# Side-chain swaps in a nanobody against an M15C peptidase

The target was a bacterial Peptidase M15C domain-containing protein.

Target sequence: MRPELRQAYASALLRWLQNPALARLGRPIVTEGYRSAAEQDALYAQGRTKPGRIVTYKQGGASKHNRQPAEALDVAFMLSNGQVSWSAELLRRFAQLMKQANPAIRWGGDWPQFRDRPHFEL

Starting nanobody, numbered sequentially along the chain: QWQLVESGGGLVQAGGSLRLSCTASGFTVSTVLMGWYRQTAGNEREWVALITRTGEIHYADSVKGRFTISRDNAKNTVYLQMNSLKPEDTAVYYCTATRLYYYLYGTDQYWGQGTPVTVSS

Here is the predicted structure of the unmutated complex.
């Protein structure tokens, strides 16, 4: 993962955990970093040549996750009971902290079509 | 079909150690979130440990410093090394695999049948 992305995440995570109102709601976790071009093609096939929902519009090599070092990471939230949450509100609040940590960060939740709220990239 | 098989549970004296194993079939343990839960009679399942795709590791406060989760991708197996065991660690331990759907339709979580652990005082 690119150092700038890792540093932005570490800064946003620290601010999240230092705010008791946010920390009580859940803890950010990184669910995806680097993804190979072959793994990306497998995701692309879902809902096209393989059953399931469409989960990406990027073929292998076209995703920021496929870069070496990776230029993207995905975030979800671990709740106190160990369950994982994709809460849009929690992701939106974390996105504010990510952008504050590094204004070059782009959040997939801001995309006008095919929003990808877990996704953050440079 | 996704399956998880736990092993390694048993009876142990307080202060002792056990290593639980969870072997997966139908998927690769490095492609999902792997975790451990435990359950005592009459209570809800309690989260114990989690390892993410990227190798990020988290523990419940009650086990931090005593338990270690690890992943062996070559054996498609996840372990829980349990040290300094206490009677309150007595439970049925479940391995879990969690597949995430980031379009907000939630998660699919798969469970093993459980391996019982008894810690005697």
């Amino acid at each position: 993962m690119r150092p700038e992305l890792r540093q932005a995440y570490a800064s946003a995570l620290l601010r999240w955990l230092q705010n008791p109102a946010l920390a009580r709601l859940g803890r950010p976790i990184v669910t995806e970093g680097y993804r190979s071009a072959a793994e990306q093609d497998a995701l692309y096939a879902q809902g096209r040549t393989k059953p399931g929902r469409i989960v990406t519009y990027k073929q292998g090599g076209a995703s920021k996750h496929n870069r070496q070092p990776a230029e993207a990471l995905d975030v979800a939230f671990m709740l106190s009971n160990g369950q994982v949450s994709w809460s849009a509100e929690l992701l939106r609040r974390f996105a504010q902290l990510m952008k504050q940590a590094n204004p070059a960060i782009r959040w997939g939740g801001d995309w006008p079509q095919f929003r990808d709220r877990p996704h953050f990239e440079l | 079909q996704w399956q998880l098989v736990e092993s390694g549970g048993g009876l142990v004296q307080a202060g002792g150690s056990l290593r639980l194993s969870c072997t997966a079939s139908g998927f690769t343990v490095s492609t999902v979130l792997m975790g451990w839960y435990r359950q005592t009679a009459g209570n809800e399942r309690e989260w114990v440990a989690l390892i993410t795709r990227t190798g990020e590791i988290h523990y419940a406060d009650s086990v931090k410093g005593r338990f270690t989760i690890s992943r062996d991708n070559a054996k498609n197996t996840v372990y829980l090394q349990m040290n300094s065991l206490k009677p309150e660690d007595t439970a049925v331990y479940y391995c879990t695999a969690t597949r995430l759907y980031y379009y907000l339709y939630g998660t699919d979580q798969y469970w093993g049948q459980g391996t019982p652990v008894t810690v005697s005082s």

All complexes here were modelled, and all binding outcomes are predictions rather than measurements.

## 1. Y103E

Y103E, in CDR3, was predicted to be neutral for binding. The binder's Tyr103 had rested against target Val55, whereas glutamate hydrogen-bonded to neighbouring Thr56. Binder Tyr101 took over the Val55 contact, perhaps compensating, while binder Gln109 lost its hydrogen bond to target Gln83. The starting design remained the parent, the best design so far.

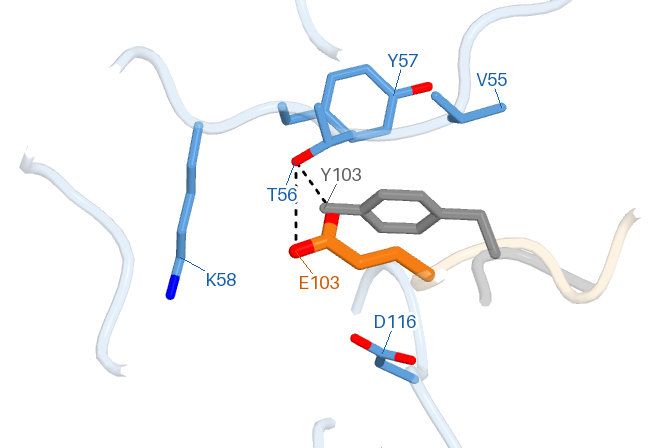
Y103E with the old binder laid onto the new pose, showing the old side chain in gray, the new in orange, and target residues including Val55 and Thr56 in blue. These views use one predicted model apiece and draw its polar contacts as dashes; the text goes by what most predictions agree on, which may be fewer bonds.

## 2. Y105R

With Y105R in CDR3, predicted binding was about the same as for the parent. Tyr105 had no steady partner, and arginine put a positive charge near the target's Arg117. The bond from binder Gln109 to target Gln83 disappeared, but new contacts with target Tyr34, Val55 and Tyr57 may have offset these costs. The swap was not kept.

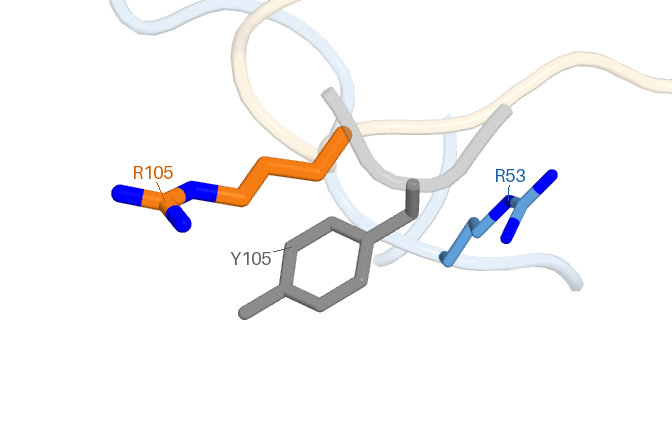
Y105R, shown with the target's Arg53.

## 3. Y102P

Y102P improved predicted affinity over the parent. This CDR3 tyrosine had lain against target Val55 and Asp116, while proline settled against Trp86. A compact, nonpolar side chain is a good partner for tryptophan's broad ring, which may explain the gain. This mutant became the parent.

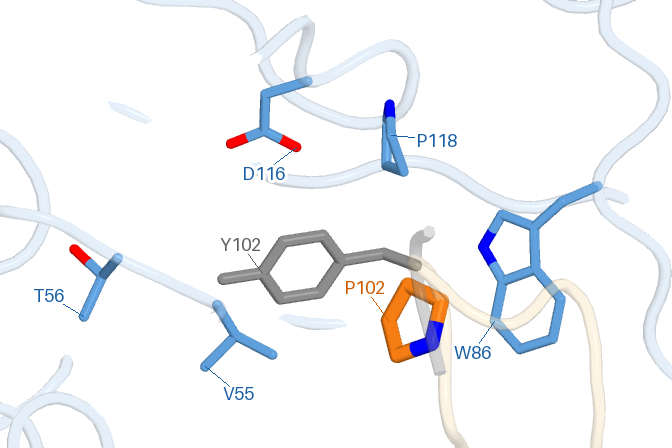
Y102P among target residues Val55, Trp86 and Asp116.

## 4. H58N

H58N, in CDR2, was predicted to be highly unfavorable for binding. His58 had hydrogen-bonded to target Arg27 and nestled against Arg27, Ile29 and Met78, all strand residues. Small, polar asparagine may suit that largely greasy surface poorly, but the mutant could not be placed reliably on the target, so its contacts are unknown. Histidine stayed.

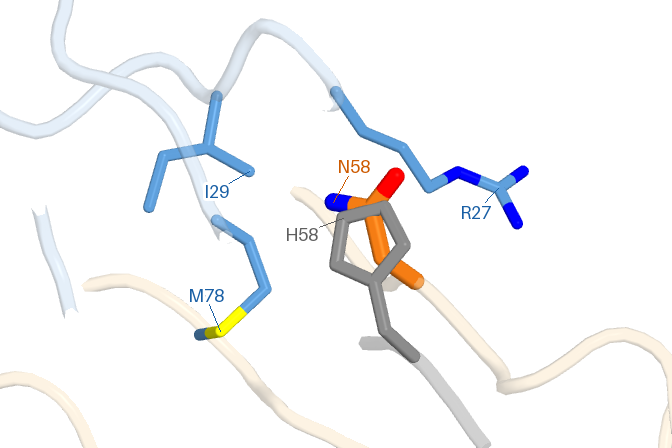
H58N with target Arg27, Ile29 and Met78.

## 5. R53L

With R53L in CDR2, modelled binding was weaker than for the parent. The binder's Arg53 had formed salt bridges with target Glu32 and Glu39. Leucine touched target Thr31 but offered those acids no countercharge, the likely cause of the decline. Framework residues Tyr37 and Trp47 also lost contacts around target Asn81 and Gln83. The swap was dropped.

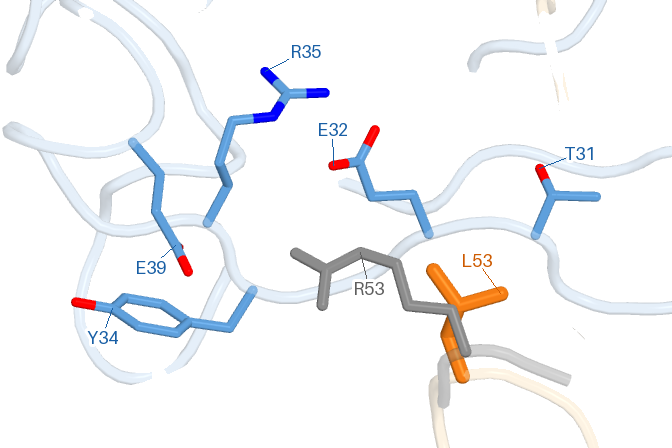
R53L beside target Thr31, Glu32 and Glu39.

## 6. T54H

T54H diminished predicted affinity versus the parent. Thr54, in CDR2, had hydrogen-bonded to the backbone of target Val30 and leaned on Glu32. Histidine touched Val30 but made neither original interaction, and the framework again lost contacts with target Asn81 and Gln83. Threonine's short reach probably suits this backbone better than a bulky ring, and the parent stood.

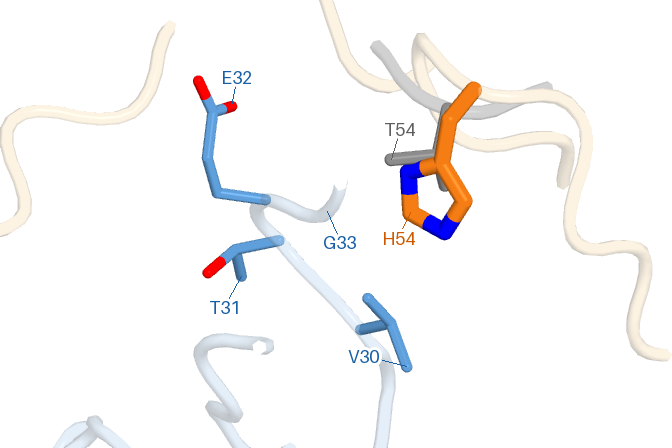
T54H along the target stretch from Val30 to Gly33.

## 7. P102A

P102A was neutral for computed binding. Alanine preserved the contact with target Trp86 and added Pro118, while other CDR3 residues gained contacts, including a salt bridge from binder Asp108 to target Arg53. This suggests that position 102 benefits from a small nonpolar residue without requiring proline's rigidity. Proline was carried forward.

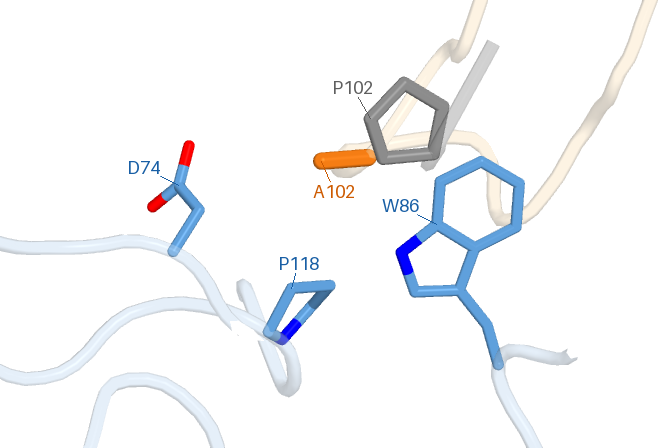
P102A with target Asp74, Trp86 and Pro118.

## 8. L104Y

With L104Y in CDR3, predicted binding was stronger than for the parent. Leucine had lain against the target's Arg53. Tyrosine kept that contact and added a hydrogen bond to target Gln46. Its ability to pack while offering a polar tip plausibly accounts for the gain. The new parent carried Y102P/L104Y.

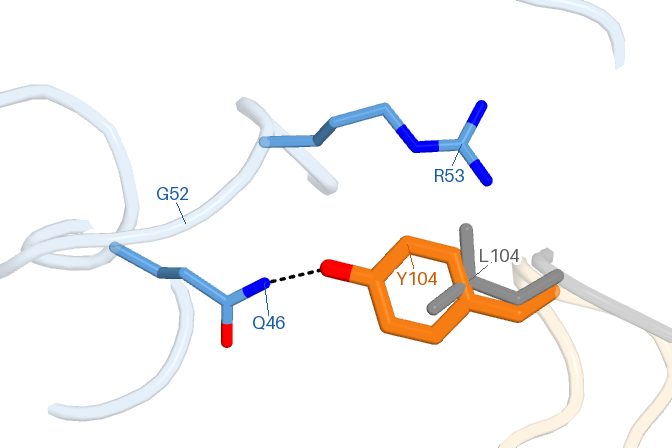
L104Y near target Gln46, Gly52 and Arg53.

## 9. R53S

Predicted affinity fell with R53S. Serine only grazed target Thr31, and the salt bridges from binder Arg53 to target Glu32 and Glu39 vanished. Both a greasy and a small polar replacement had now fared worse, pointing to arginine's charge and reach as the useful features. Arginine was retained.

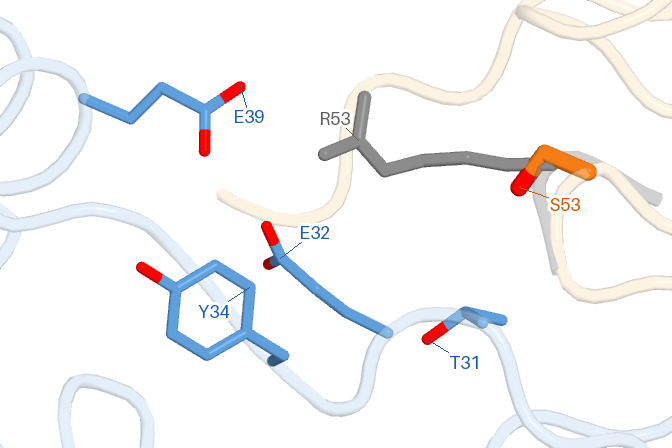
R53S with target Thr31, Glu32, Tyr34 and Glu39.

## 10. T107W

T107W, in CDR3, was unfavorable for predicted binding. Threonine had touched target Trp86. Tryptophan spread across Gln83, Val84 and Trp86 and hydrogen-bonded to the Val84 backbone, while binder Tyr104 replaced Tyr103 against target Val55. These richer contacts do not explain the decline. The swap was discarded.

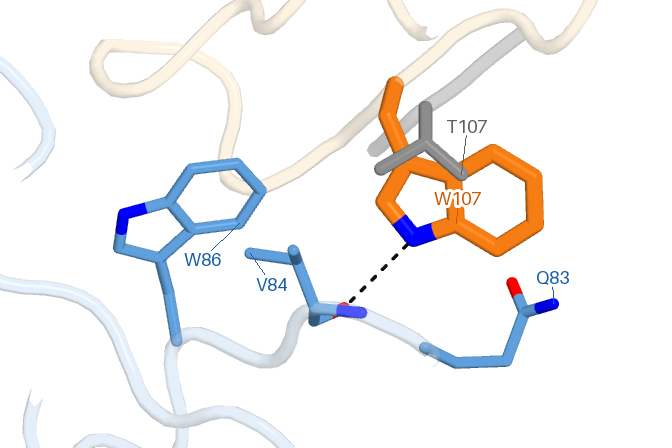
T107W beside target Gln83, Val84 and Trp86.

## 11. H58V

With H58V in place, modelled binding was about the same as for the parent, which was kept. In this parent, His58 lay against target Arg27, Ile29 and Met78 without a hydrogen bond. Valine held on to Arg27 and Met78, and binder Thr52 picked up Ile29. Set beside the asparagine result from an earlier parent, this suggests that nonpolar packing matters more here than hydrogen bonding.

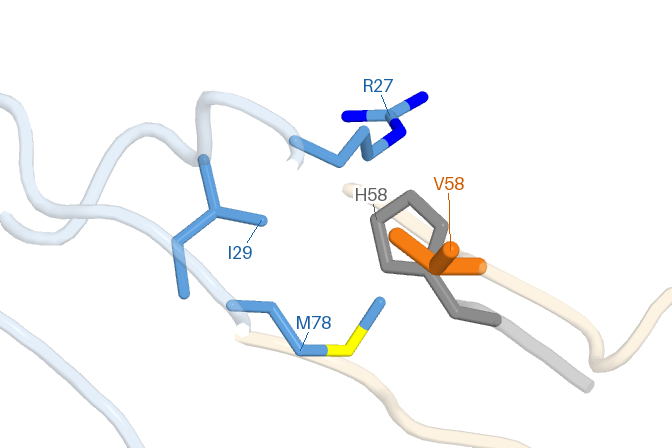
H58V with target Arg27, Ile29 and Met78.

## 12. Y103V

Y103V retained the parent's predicted affinity. Valine met target Val55 just as tyrosine had. Since glutamate was also tolerated earlier, the aromatic ring at this position appeared dispensable. The parent was unchanged.

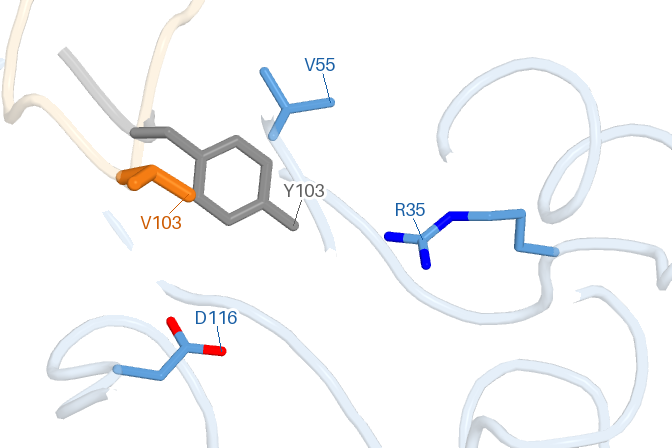
Y103V with target Arg35, Val55 and Asp116.

## 13. G106S

G106S, in CDR3, was predicted to be favorable for binding. Glycine and serine both merely brushed target Trp86, so the contacts offer no explanation. Serine allows fewer backbone conformations and might have steadied the loop. The parent now carried Y102P/L104Y/G106S.

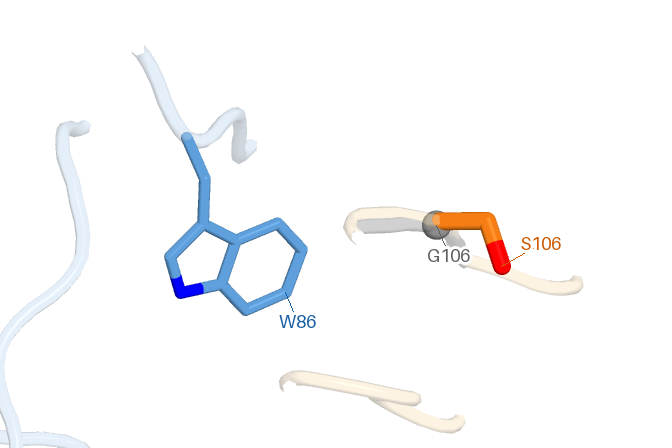
G106S near target Trp86.

## 14. E56M

With E56M in CDR2, computed binding was weaker than for the parent. Glu56 had made a salt bridge with target Arg27, contacted Ile29 and hydrogen-bonded to the Val30 backbone. Methionine only rested against Val30, and framework contacts shifted away from target Asn81 and Gln83. Losing the carboxylate, which served both polar interactions, probably caused the drop. Glutamate stayed.

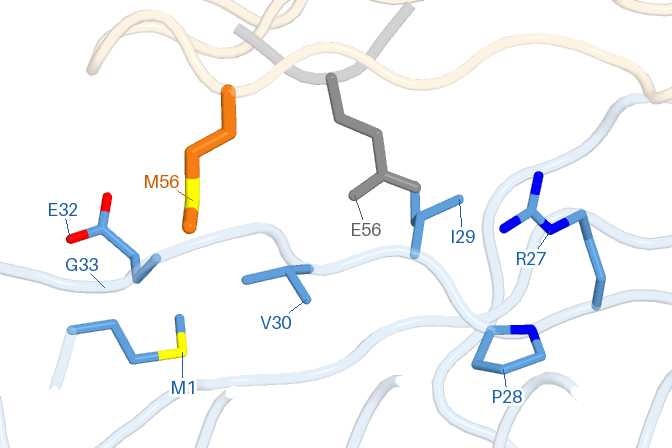
E56M with target residues including Arg27, Ile29 and Val30.

## 15. Y105G

Predicted affinity held at about the parent's level with Y105G. In this parent, Tyr105 lay against target Trp86 and Pro118, whereas glycine scarcely reached Trp86. That packing apparently contributed little, in keeping with the earlier tolerance of arginine. The swap was not adopted.

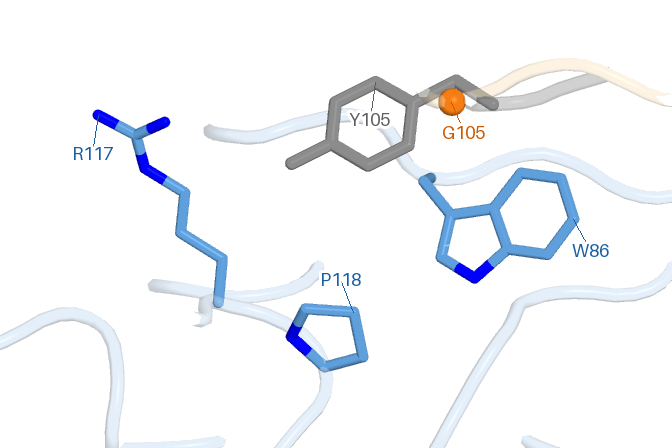
Y105G with target Trp86, Arg117 and Pro118.

## The final design and what the target wants

The best design was Y102P/L104Y/G106S. It was predicted to bind far better than the starting nanobody, with moderate confidence in its modelled interface.

Final sequence: QWQLVESGGGLVQAGGSLRLSCTASGFTVSTVLMGWYRQTAGNEREWVALITRTGEIHYADSVKGRFTISRDNAKNTVYLQMNSLKPEDTAVYYCTATRLYPYYYSTDQYWGQGTPVTVSS

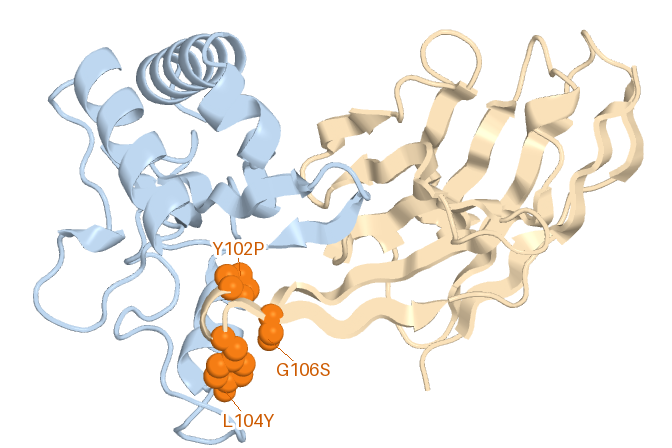
The final complex, with the target in pale blue, the binder in pale orange and the Y102P/L104Y/G106S side chains as orange spheres.

In CDR2, the predictions favored matched charges and a close fit to the target's strands: binder Arg53 for target Glu32 and Glu39, binder Glu56 for target Arg27, and a short hydrogen-bonding Thr54 for the target's Val30 backbone. Position 58 accepted histidine or valine against target Arg27 and Met78. Binder Tyr37, Trp47, Leu50, Leu100 and Gln109 also lined the interface but were never swapped.

In CDR3, they favored a compact nonpolar residue at 102 against target Trp86, serine over glycine at 106, and tyrosine at 104 against target Arg53, although its hydrogen bond to Gln46 was absent from the final model. Positions 103 and 105 tolerated every swap tried.

The predictions argued against removing the charges at binder positions 53 and 56, placing bulky rings at 54 or 107 and, most strongly, putting asparagine at 58.